The target was a protein kinase domain-containing protein from Heterotremata, possibly just one domain of it: MGLCEGALLKTLYTHEEDQLCLRALVKLCDVVRRLHACGITHGDIHAGNVMVDADEEGEMEVTLLDFGLAERHTDVARQMDDVFALVKFALRLLPETEELSGVRWALQGAANLNTVEDLLGDALSLHQAANAV

The starting binder was a miniprotein of 93 residues: QFNFKATLKEFKNFLKYLKGKLRKGKMSKKDIRELVKKAGRNILMEVEEKNPDEEDIEDAQELFADLFEGDEDEEMSEEAIDELIEKAEEMMQ

Co-folded model of the target and the binder:
Amino acid sequence: MGLCEGALLKTLYTHEEDQLCLRALVKLCDVVRRLHACGITHGDIHAGNVMVDADEEGEMEVTLLDFGLAERHTDVARQMDDVFALVKFALRLLPETEELSGVRWALQGAANLNTVEDLLGDALSLHQAANAV
Amino acid sequence: QFNFKATLKEFKNFLKYLKGKLRKGKMSKKDIRELVKKAGRNILMEVEEKNPDEEDIEDAQELFADLFEGDEDEEMSEEAIDELIEKAEEMMQ
Repeated sequence: MGLCEGALLKTLYTHEEDQLCLRALVKLCDVVRRLHACGITHGDIHAGNVMVDADEEGEMEVTLLDFGLAERHTDVARQMDDVFALVKFALRLLPETEELSGVRWALQGAANLNTVEDLLGDALSLHQAANAV
Repeated sequence: QFNFKATLKEFKNFLKYLKGKLRKGKMSKKDIRELVKKAGRNILMEVEEKNPDEEDIEDAQELFADLFEGDEDEEMSEEAIDELIEKAEEMMQ
């Protein structure tokens, strides 16, 4: 039994589960990295195509859905489209607060998946610290 | 509405965040340089398009002049970040 048993990222976002959404984005970076390493681009990454399973112990599994626009190639531009989709959702998720301004500015310029993953980890930590008070 | 001084404050906070990443070795100097360059280009575009104050346009051009003239292989040092922060602070006064 988990906190969410197969919930769409879109549903978590609509219910303001911001920290679950951020954790899911961090995990999604690993999923996308593995796809790109295999020469596959998803092509349709958005919150309605991401399934999240999380338990109360903190274990989380993230799955991409709907590979209908997926392509098999090494085109950097198509890989960047997947990366920009992650960044776009992250920026919608993160509030425009002073505590998050630095990481938000960095995300706007991020151009590779390793940088995005690192920045999202910071965003999660900063978001958690801001809400702990 | 575009406010150059407020933008400089946010840019300074962004630079301080990146300085922390650089000091801890969590981001490469090359990636940091690219992020700062992108932020600088965005600021220049906003200032030139939306700012009626010629002094702010000149300040933005001065702030980023050295950044854009550097060698592509040049890496962003902690000292270079500090220099940008100091220039931004001077322009905010």

The site was a largely helical stretch of the target from Glu98 to Asp122. The target's Trp105 lay against Thr7, Glu10, Phe11 and Phe14 from the binder's first helix, and Ala39 and Ile43 from its second. Nearby, the small target residues Gly102, Ala106 and Gly109 left room for binder side chains to approach the backbone. Farther along, target Leu119 offered a nonpolar surface between the acidic Asp118 and Asp122.

All structures and binding outcomes here were computed, and none was measured. Each variant was built on the running best, initially the starting binder, and compared with it.

## Variant 1: around the tryptophan

E10N+F11I+F14L gave much lower predicted affinity. All three new side chains still touched target Trp105, but the hydrogen bond from binder Glu10 was gone. Branched aliphatic groups may have covered the flat indole less well than the phenylalanines had. A new salt bridge from binder Lys9 to target Glu98 was not enough to compensate.

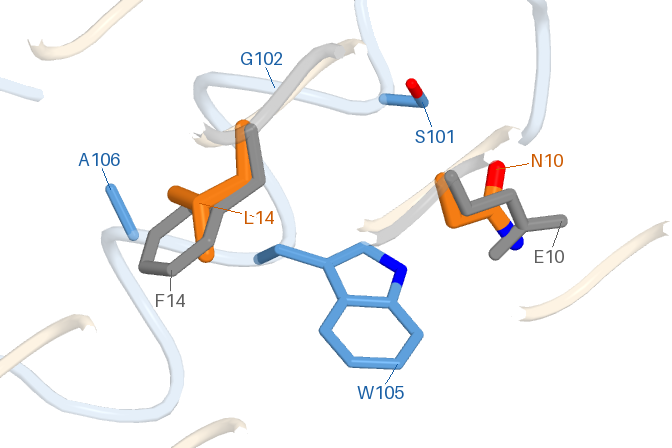
F14L and E10N near target Ser101, Gly102, Trp105 and Ala106, with old side chains gray, new ones orange and target residues blue. Throughout, dashed lines are the polar contacts of just the one model drawn; the text goes by what most predictions agree on, which may be fewer bonds.

## Variant 2: positions 17 and 18

Predicted affinity fell sharply with Y17S+L18V, and no reliable pose emerged. Binder Tyr17 had stretched across target Gly102, Val103, Ala106, Leu119 and Asp122, hydrogen-bonding to the last. Serine keeps a hydroxyl but lacks the ring and its reach. Since binder Leu18 had made no consistent contact, losing the tyrosine was the likelier cause.

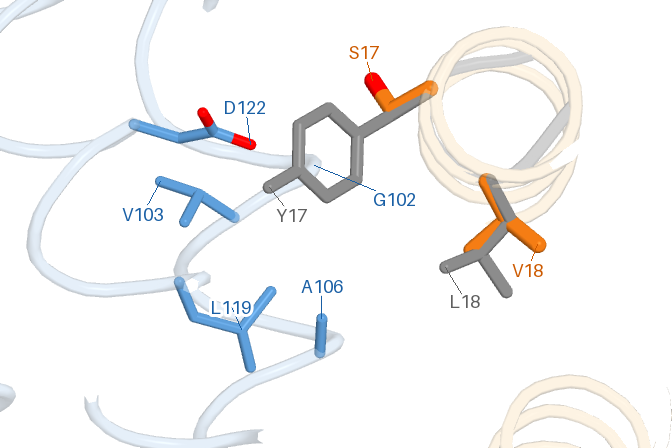
Y17S and L18V laid onto the earlier pose, near target Gly102, Val103, Ala106, Leu119 and Asp122.

## Variant 3: across both helices

F14Y+K21L+L35D also had far lower predicted affinity and could not be placed with confidence. It added a hydroxyl beside target Trp105, removed binder Lys21's salt bridges to target Asp118 and Asp122, and put a charge where binder Leu35 had covered target Ala106 and Gly109. Burying a carboxylate is costly, but any of these replacements could have contributed.

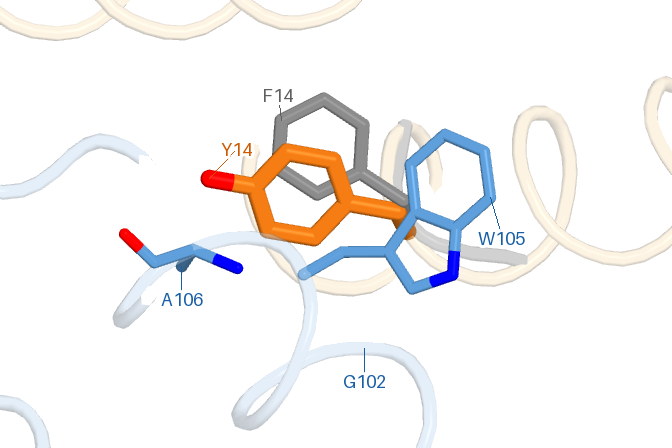
F14Y laid onto the earlier pose, beside target Gly102, Trp105 and Ala106.

## Variant 4: helix and loop

L18M+K26L left predicted affinity about the same, so the running best stood. Binder Met18 grazed target Ala106, which binder Tyr17 stopped covering. In the binder's loop, Leu26 gave up the lysine's faint contact with target Asp118. Both positions seemed peripheral in this design.

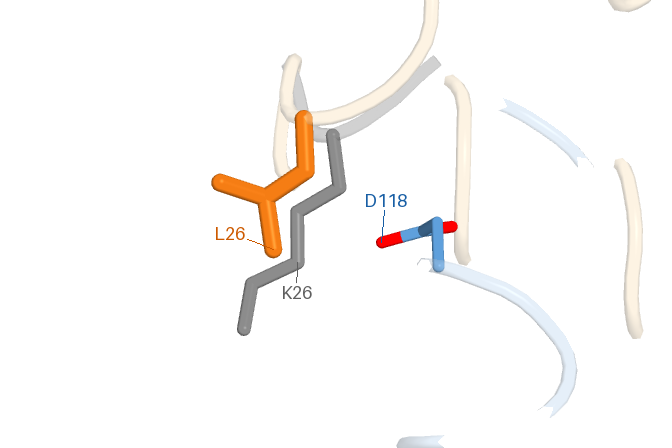
K26L beside target Asp118.

## Variant 5: serine and arginine

With F11S+K21R, predicted affinity was lower. Binder Arg21 lay against target Leu119 and kept the salt bridge to Asp122 but lost the one to Asp118, while binder Lys26 also paired with Asp122. Binder Ser11 still touched target Trp105, though with far less nonpolar surface. Either the thinner covering or the rearranged charges could explain the decline.

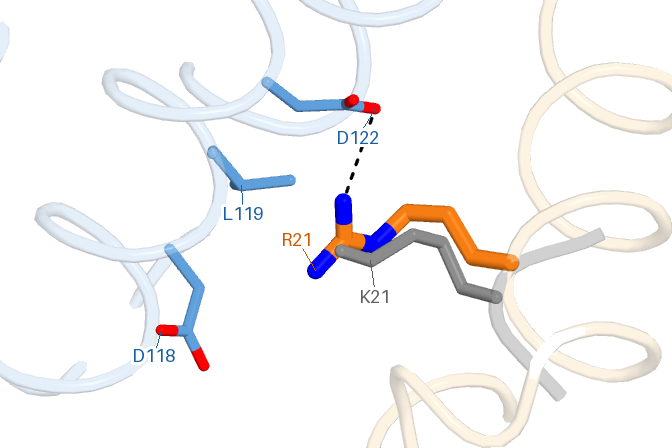
K21R with target Asp118, Leu119 and Asp122.

## Variant 6: positions 14 and 38

F14S+K38Y brought a large drop in predicted affinity, with no dependable pose. Serine was probably too small to replace binder Phe14 against target Trp105 and Ala106. Tyrosine also substituted a rigid ring for binder Lys38, which had lain over target Gly109 and hydrogen-bonded to its backbone. The two effects could not be separated.

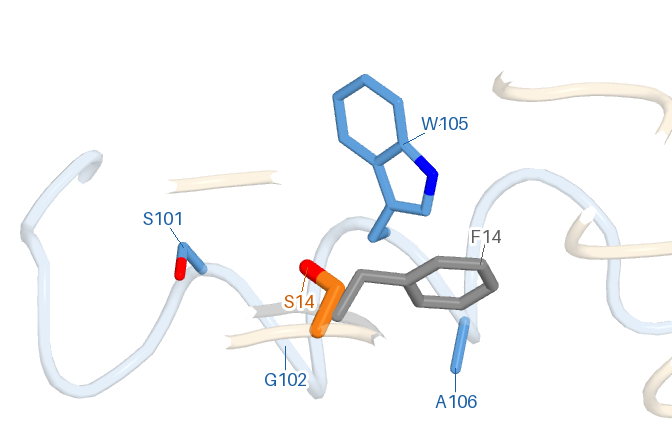
F14S near target Ser101, Gly102, Trp105 and Ala106.

## Variant 7: positions 11 and 17

For F11E+Y17W, predicted affinity was much lower and the binder's placement was uncertain. Glutamate brought charge to a position that had made nonpolar contact with target Trp105. Tryptophan kept binder position 17 aromatic, but was bulkier and lacked the hydroxyl suited to target Asp122. Taken with variant 2, this suggested a need for tyrosine's particular shape, although neither variant changed it alone.

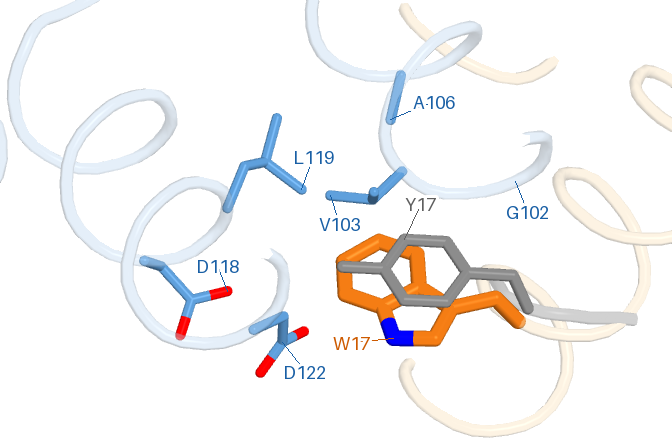
Y17W laid onto the earlier pose, near target Gly102, Val103, Ala106, Asp118, Leu119 and Asp122.

## Variant 8: along the first helix

T7A+F11V+K21Y lowered predicted affinity greatly. Binder Ala7 no longer reached target Trp105, and Val11 met it with a smaller side chain. Binder Tyr21 rested against target Leu119 and Asp122, but a neutral ring could not reproduce the lysine's salt bridges. Both ends of the interface had apparently been weakened.

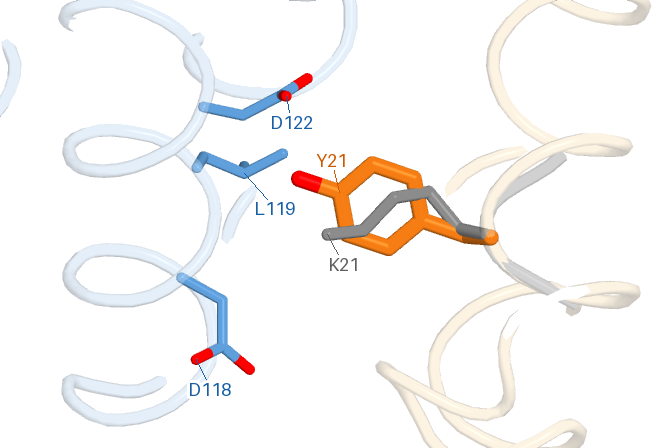
K21Y beside target Asp118, Leu119 and Asp122.

## Variant 9: positions 26 and 35

K26V+L35A had far lower predicted affinity and yielded no trustworthy pose. Binder Lys26 had proved dispensable in variant 4, which pointed toward position 35. Alanine probably left a gap where leucine had reached target Ala106 and Gly109, residues too small to fill it from their side.

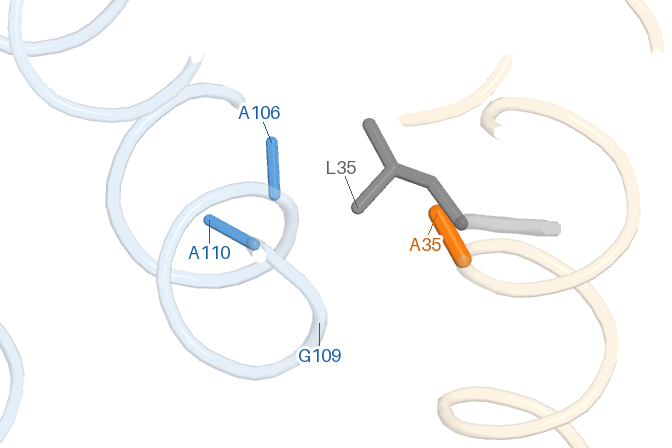
L35A facing target Ala106, Gly109 and Ala110.

## Variant 10: three polar side chains

Predicted affinity was lower for F14H+D31K+I43T, and the binder adopted a different pose. Binder His14 now touched target Met51 and hydrogen-bonded to the backbone of Gly6, while binder Lys31 paired with target Glu5. Binder Thr43 made no stable contact. Making two neighbours of target Trp105 more polar may have undermined the original site, so these new contacts were no guide to improving it.

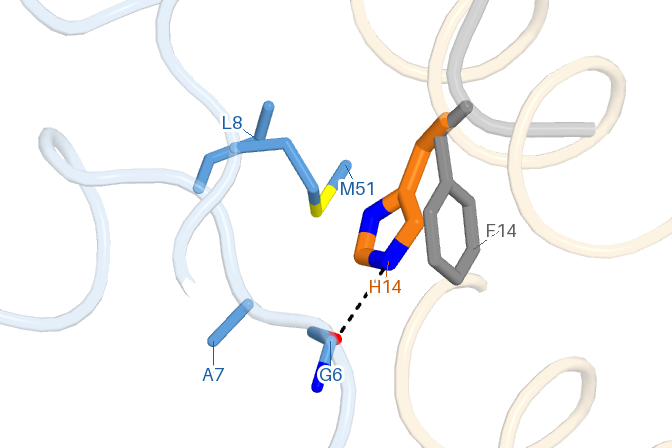
F14H, with the old binder laid onto the new pose, near target Gly6, Ala7, Leu8 and Met51.

## Variant 11: facing the aspartates

K21F+M27E produced a steep fall in predicted affinity. Binder Phe21 touched target Asp118 and Leu119 but formed no salt bridges. Binder Glu27 traded methionine's contact with target Leu119 for hydrogen bonds to Thr115, placing a negative charge near Asp118. Binder Tyr17 also lost target Ala106, and binder Lys38 lost its backbone hydrogen bond. Lost attraction and added repulsion plausibly outweighed the gains.

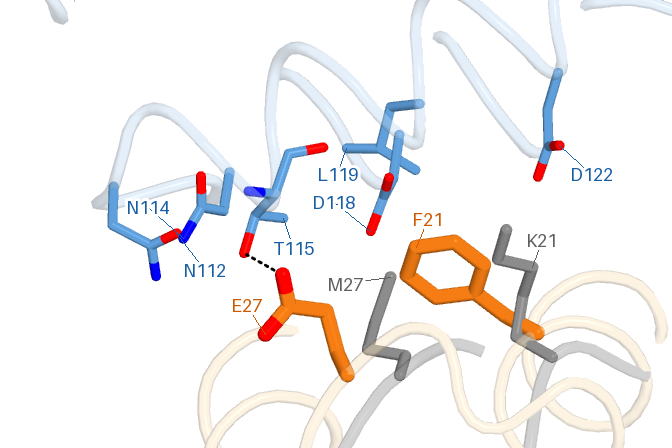
M27E and K21F near target Asn112, Thr115, Asp118, Leu119 and Asp122.

## Variant 12: positions 7, 21 and 26

T7I+K21I+K26R made little difference to predicted affinity and was not kept. Binder Ile7 and Ile21 only brushed target Trp105 and Leu119, respectively. Binder Arg26, however, took over the salt bridges to target Asp118 and Asp122. This suggested that the acidic patch needed a positive partner, which could come from either the helix or the loop.

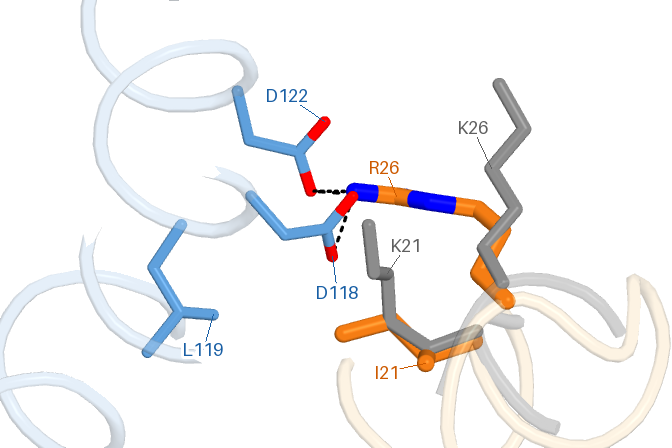
K21I and K26R with target Asp118, Leu119 and Asp122.

## Variant 13: positions 1 and 31

Q1S+D31E raised predicted affinity and became the running best. Binder Asp31 had scarcely reached target Asn112 and Thr115. Glutamate, one methylene longer, lay against Thr115 and hydrogen-bonded to it, although binder Leu35 lost contact with target Ala106. Binder position 1 made no lasting contact before or after, so the extra reach at 31 was the likelier source of the gain.

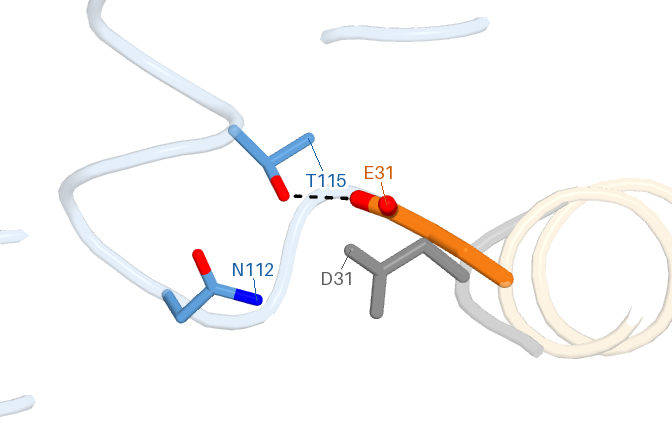
D31E beside target Asn112 and Thr115.

## Variant 14: positions 9, 10 and 14

Predicted affinity was essentially unchanged by K9R+E10D+F14M, which was not carried forward. Binder Asp10 preserved the hydrogen bond to target Trp105, and Met14 covered Trp105 and Ala106, so an aromatic ring was not essential there. Binder Arg9 paired with target Glu98, and binder Asn13 gained hydrogen bonds to target Glu98 and Ser101. Binder Phe11's loss of contact with the tryptophan may have offset these additions.

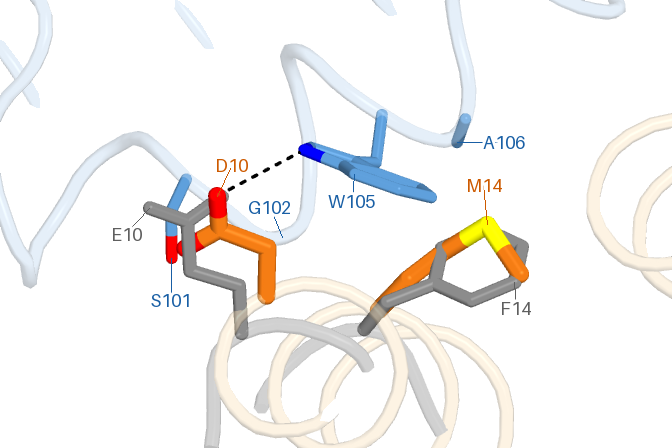
F14M and E10D near target Ser101, Gly102, Trp105 and Ala106.

## Variant 15: three nonpolar side chains

E10V+K26A+I43L gave markedly lower predicted affinity. Binder Val10 still touched target Trp105 but could not hydrogen-bond, and binder Leu43 only skimmed the ring that isoleucine had pressed against. Binder position 26 remained marginal. The tryptophan's surroundings seemed to depend on shape and polar contacts as well as hydrophobicity.

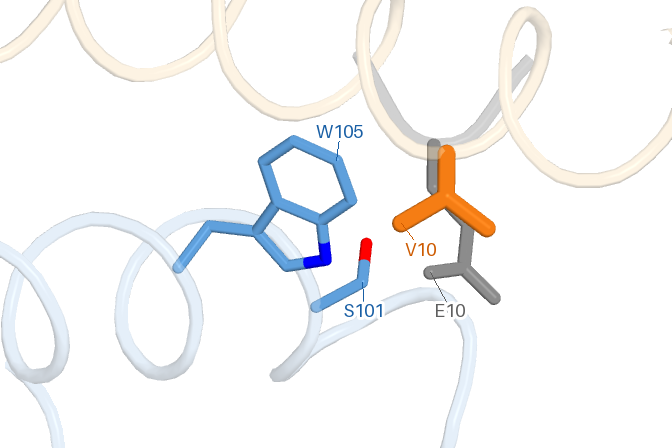
E10V beside target Ser101 and Trp105.

## Variant 16: positions 10, 14 and 34

With E10N+F14M+E34K, predicted affinity was higher, and all three replacements entered the running best. Binder Asn10 stayed against target Trp105 but hydrogen-bonded to Ser101 instead, while binder Met14 covered Trp105 and Ala106. Binder Asn13 gained hydrogen bonds to target Glu98 and Ser101, and binder Glu31 gained one to target Asn112. In exchange, binder Phe11 and Ala39 drew away from the tryptophan, and Lys38 lost its backbone hydrogen bond.

The Asn13 bonds had also accompanied Met14 in variant 14, hinting that the flexible methionine let the helix settle differently. Binder Lys34 made no persistent contact, so any contribution from it went unexplained. E10N had fared badly among the replacements of variant 1, a reminder that no single member of a set could be credited.

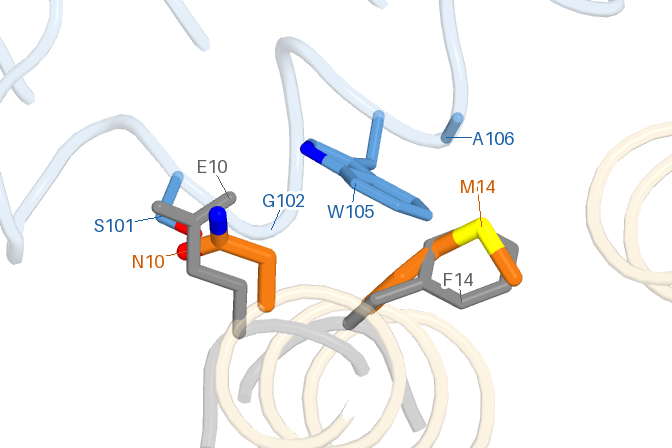
F14M and E10N with target Ser101, Gly102, Trp105 and Ala106.

## Variant 17: positions 27 and 31

M27R+E31S sent predicted affinity far lower. Binder Arg27 made a hydrogen bond to target Thr115 and a salt bridge to Asp118, where methionine had only lightly touched. The short binder Ser31, however, lost glutamate's hydrogen bonds to target Asn112 and Thr115. That fitted the importance of reach suggested by variant 13, though the arginine might have carried its own cost.

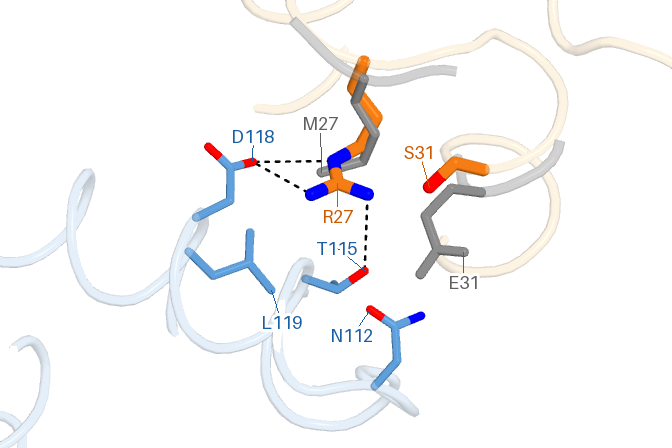
M27R and E31S near target Asn112, Thr115, Asp118 and Leu119.

## Variant 18: positions 11 and 38

After F11Y+K38I, predicted affinity stayed roughly level, and the running best was retained. Binder Tyr11 restored closer contact with target Trp105, and binder Ile38 covered target Gly109 as lysine had. Position 38 had already lost its hydrogen bond, so its remaining role seemed to need only an aliphatic chain.

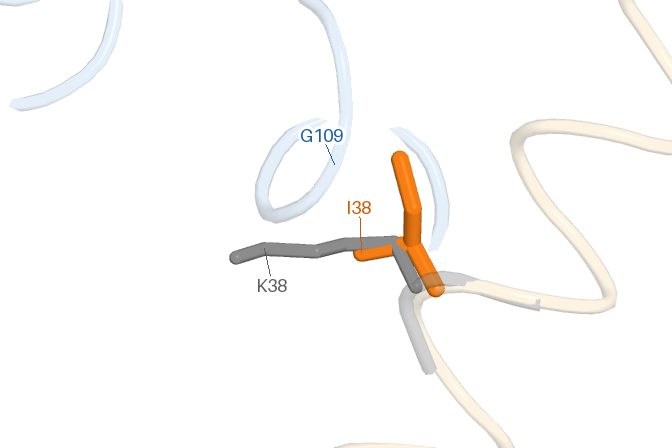
K38I beside target Gly109.

## Variant 19: positions 10, 11 and 35

N10K+F11I+L35F showed much lower predicted affinity, and its pose was unresolved. Lysine displaced the binder asparagine that had hydrogen-bonded to target Ser101, and isoleucine removed the ring near target Trp105. Phenylalanine may have been too bulky where binder Leu35 had fitted against target Ala106, Gly109 and Ala110, although its effect was not isolated.

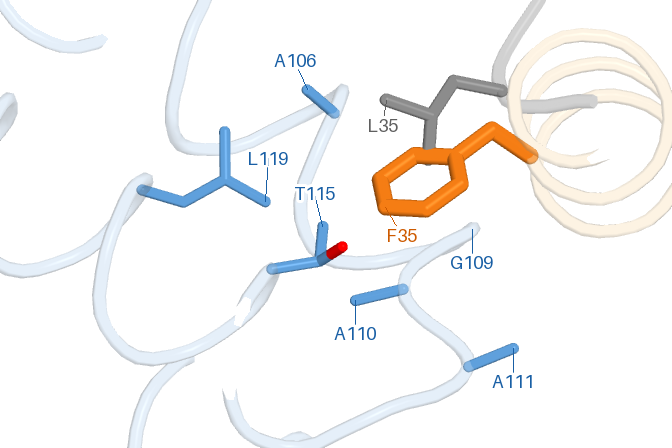
L35F near target Ala106, Gly109, Ala110, Ala111, Thr115 and Leu119.

## The final design

The best design overall was variant 16, carrying Q1S+E10N+F14M+D31E+E34K relative to the start: SFNFKATLKNFKNMLKYLKGKLRKGKMSKKEIRKLVKKAGRNILMEVEEKNPDEEDIEDAQELFADLFEGDEDEEMSEEAIDELIEKAEEMMQ

Its predicted affinity was higher than the starting binder's, and its interface was modelled with confidence.

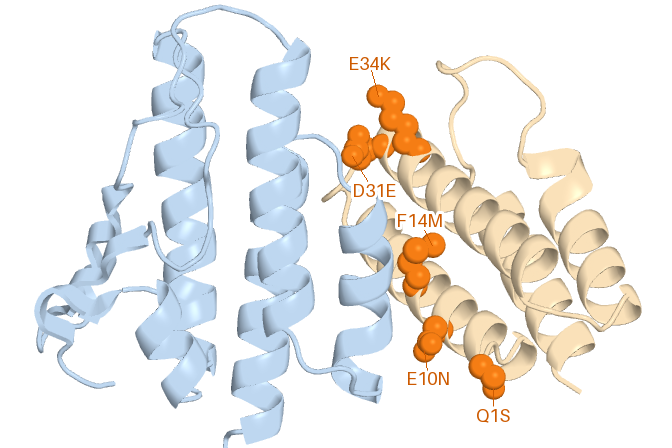
The whole final complex, with the target pale blue, the binder pale orange and side chains that differ from the start as orange spheres.

The predictions favored a close nonpolar covering for target Trp105 and the small residues beside it. On the binder, that meant methionine or phenylalanine at 14, isoleucine at 43, an aromatic residue at 11 and leucine at 35. Tyrosine at 17 linked this surface to target Leu119 and Asp122. Every variant that altered 17 or 35 lost its pose, although each carried other replacements too.

Around that core, the predictions favored well-placed polar groups on the binder: asparagine or an acid at 10 for target Ser101 or Trp105, Asn13 and Lys9 toward target Glu98, and glutamate at 31 to reach target Asn112 and Thr115. Target Asp118 and Asp122 were best matched by a positive charge, from binder Lys21 or alternatively Arg26.

They argued against small or polar residues in the nonpolar core, bulkier rings at 17 or 35, a short side chain at 31, and leaving the target's aspartates unpaired or facing another acid. Since most of this evidence came from combined replacements, these preferences remained inferences.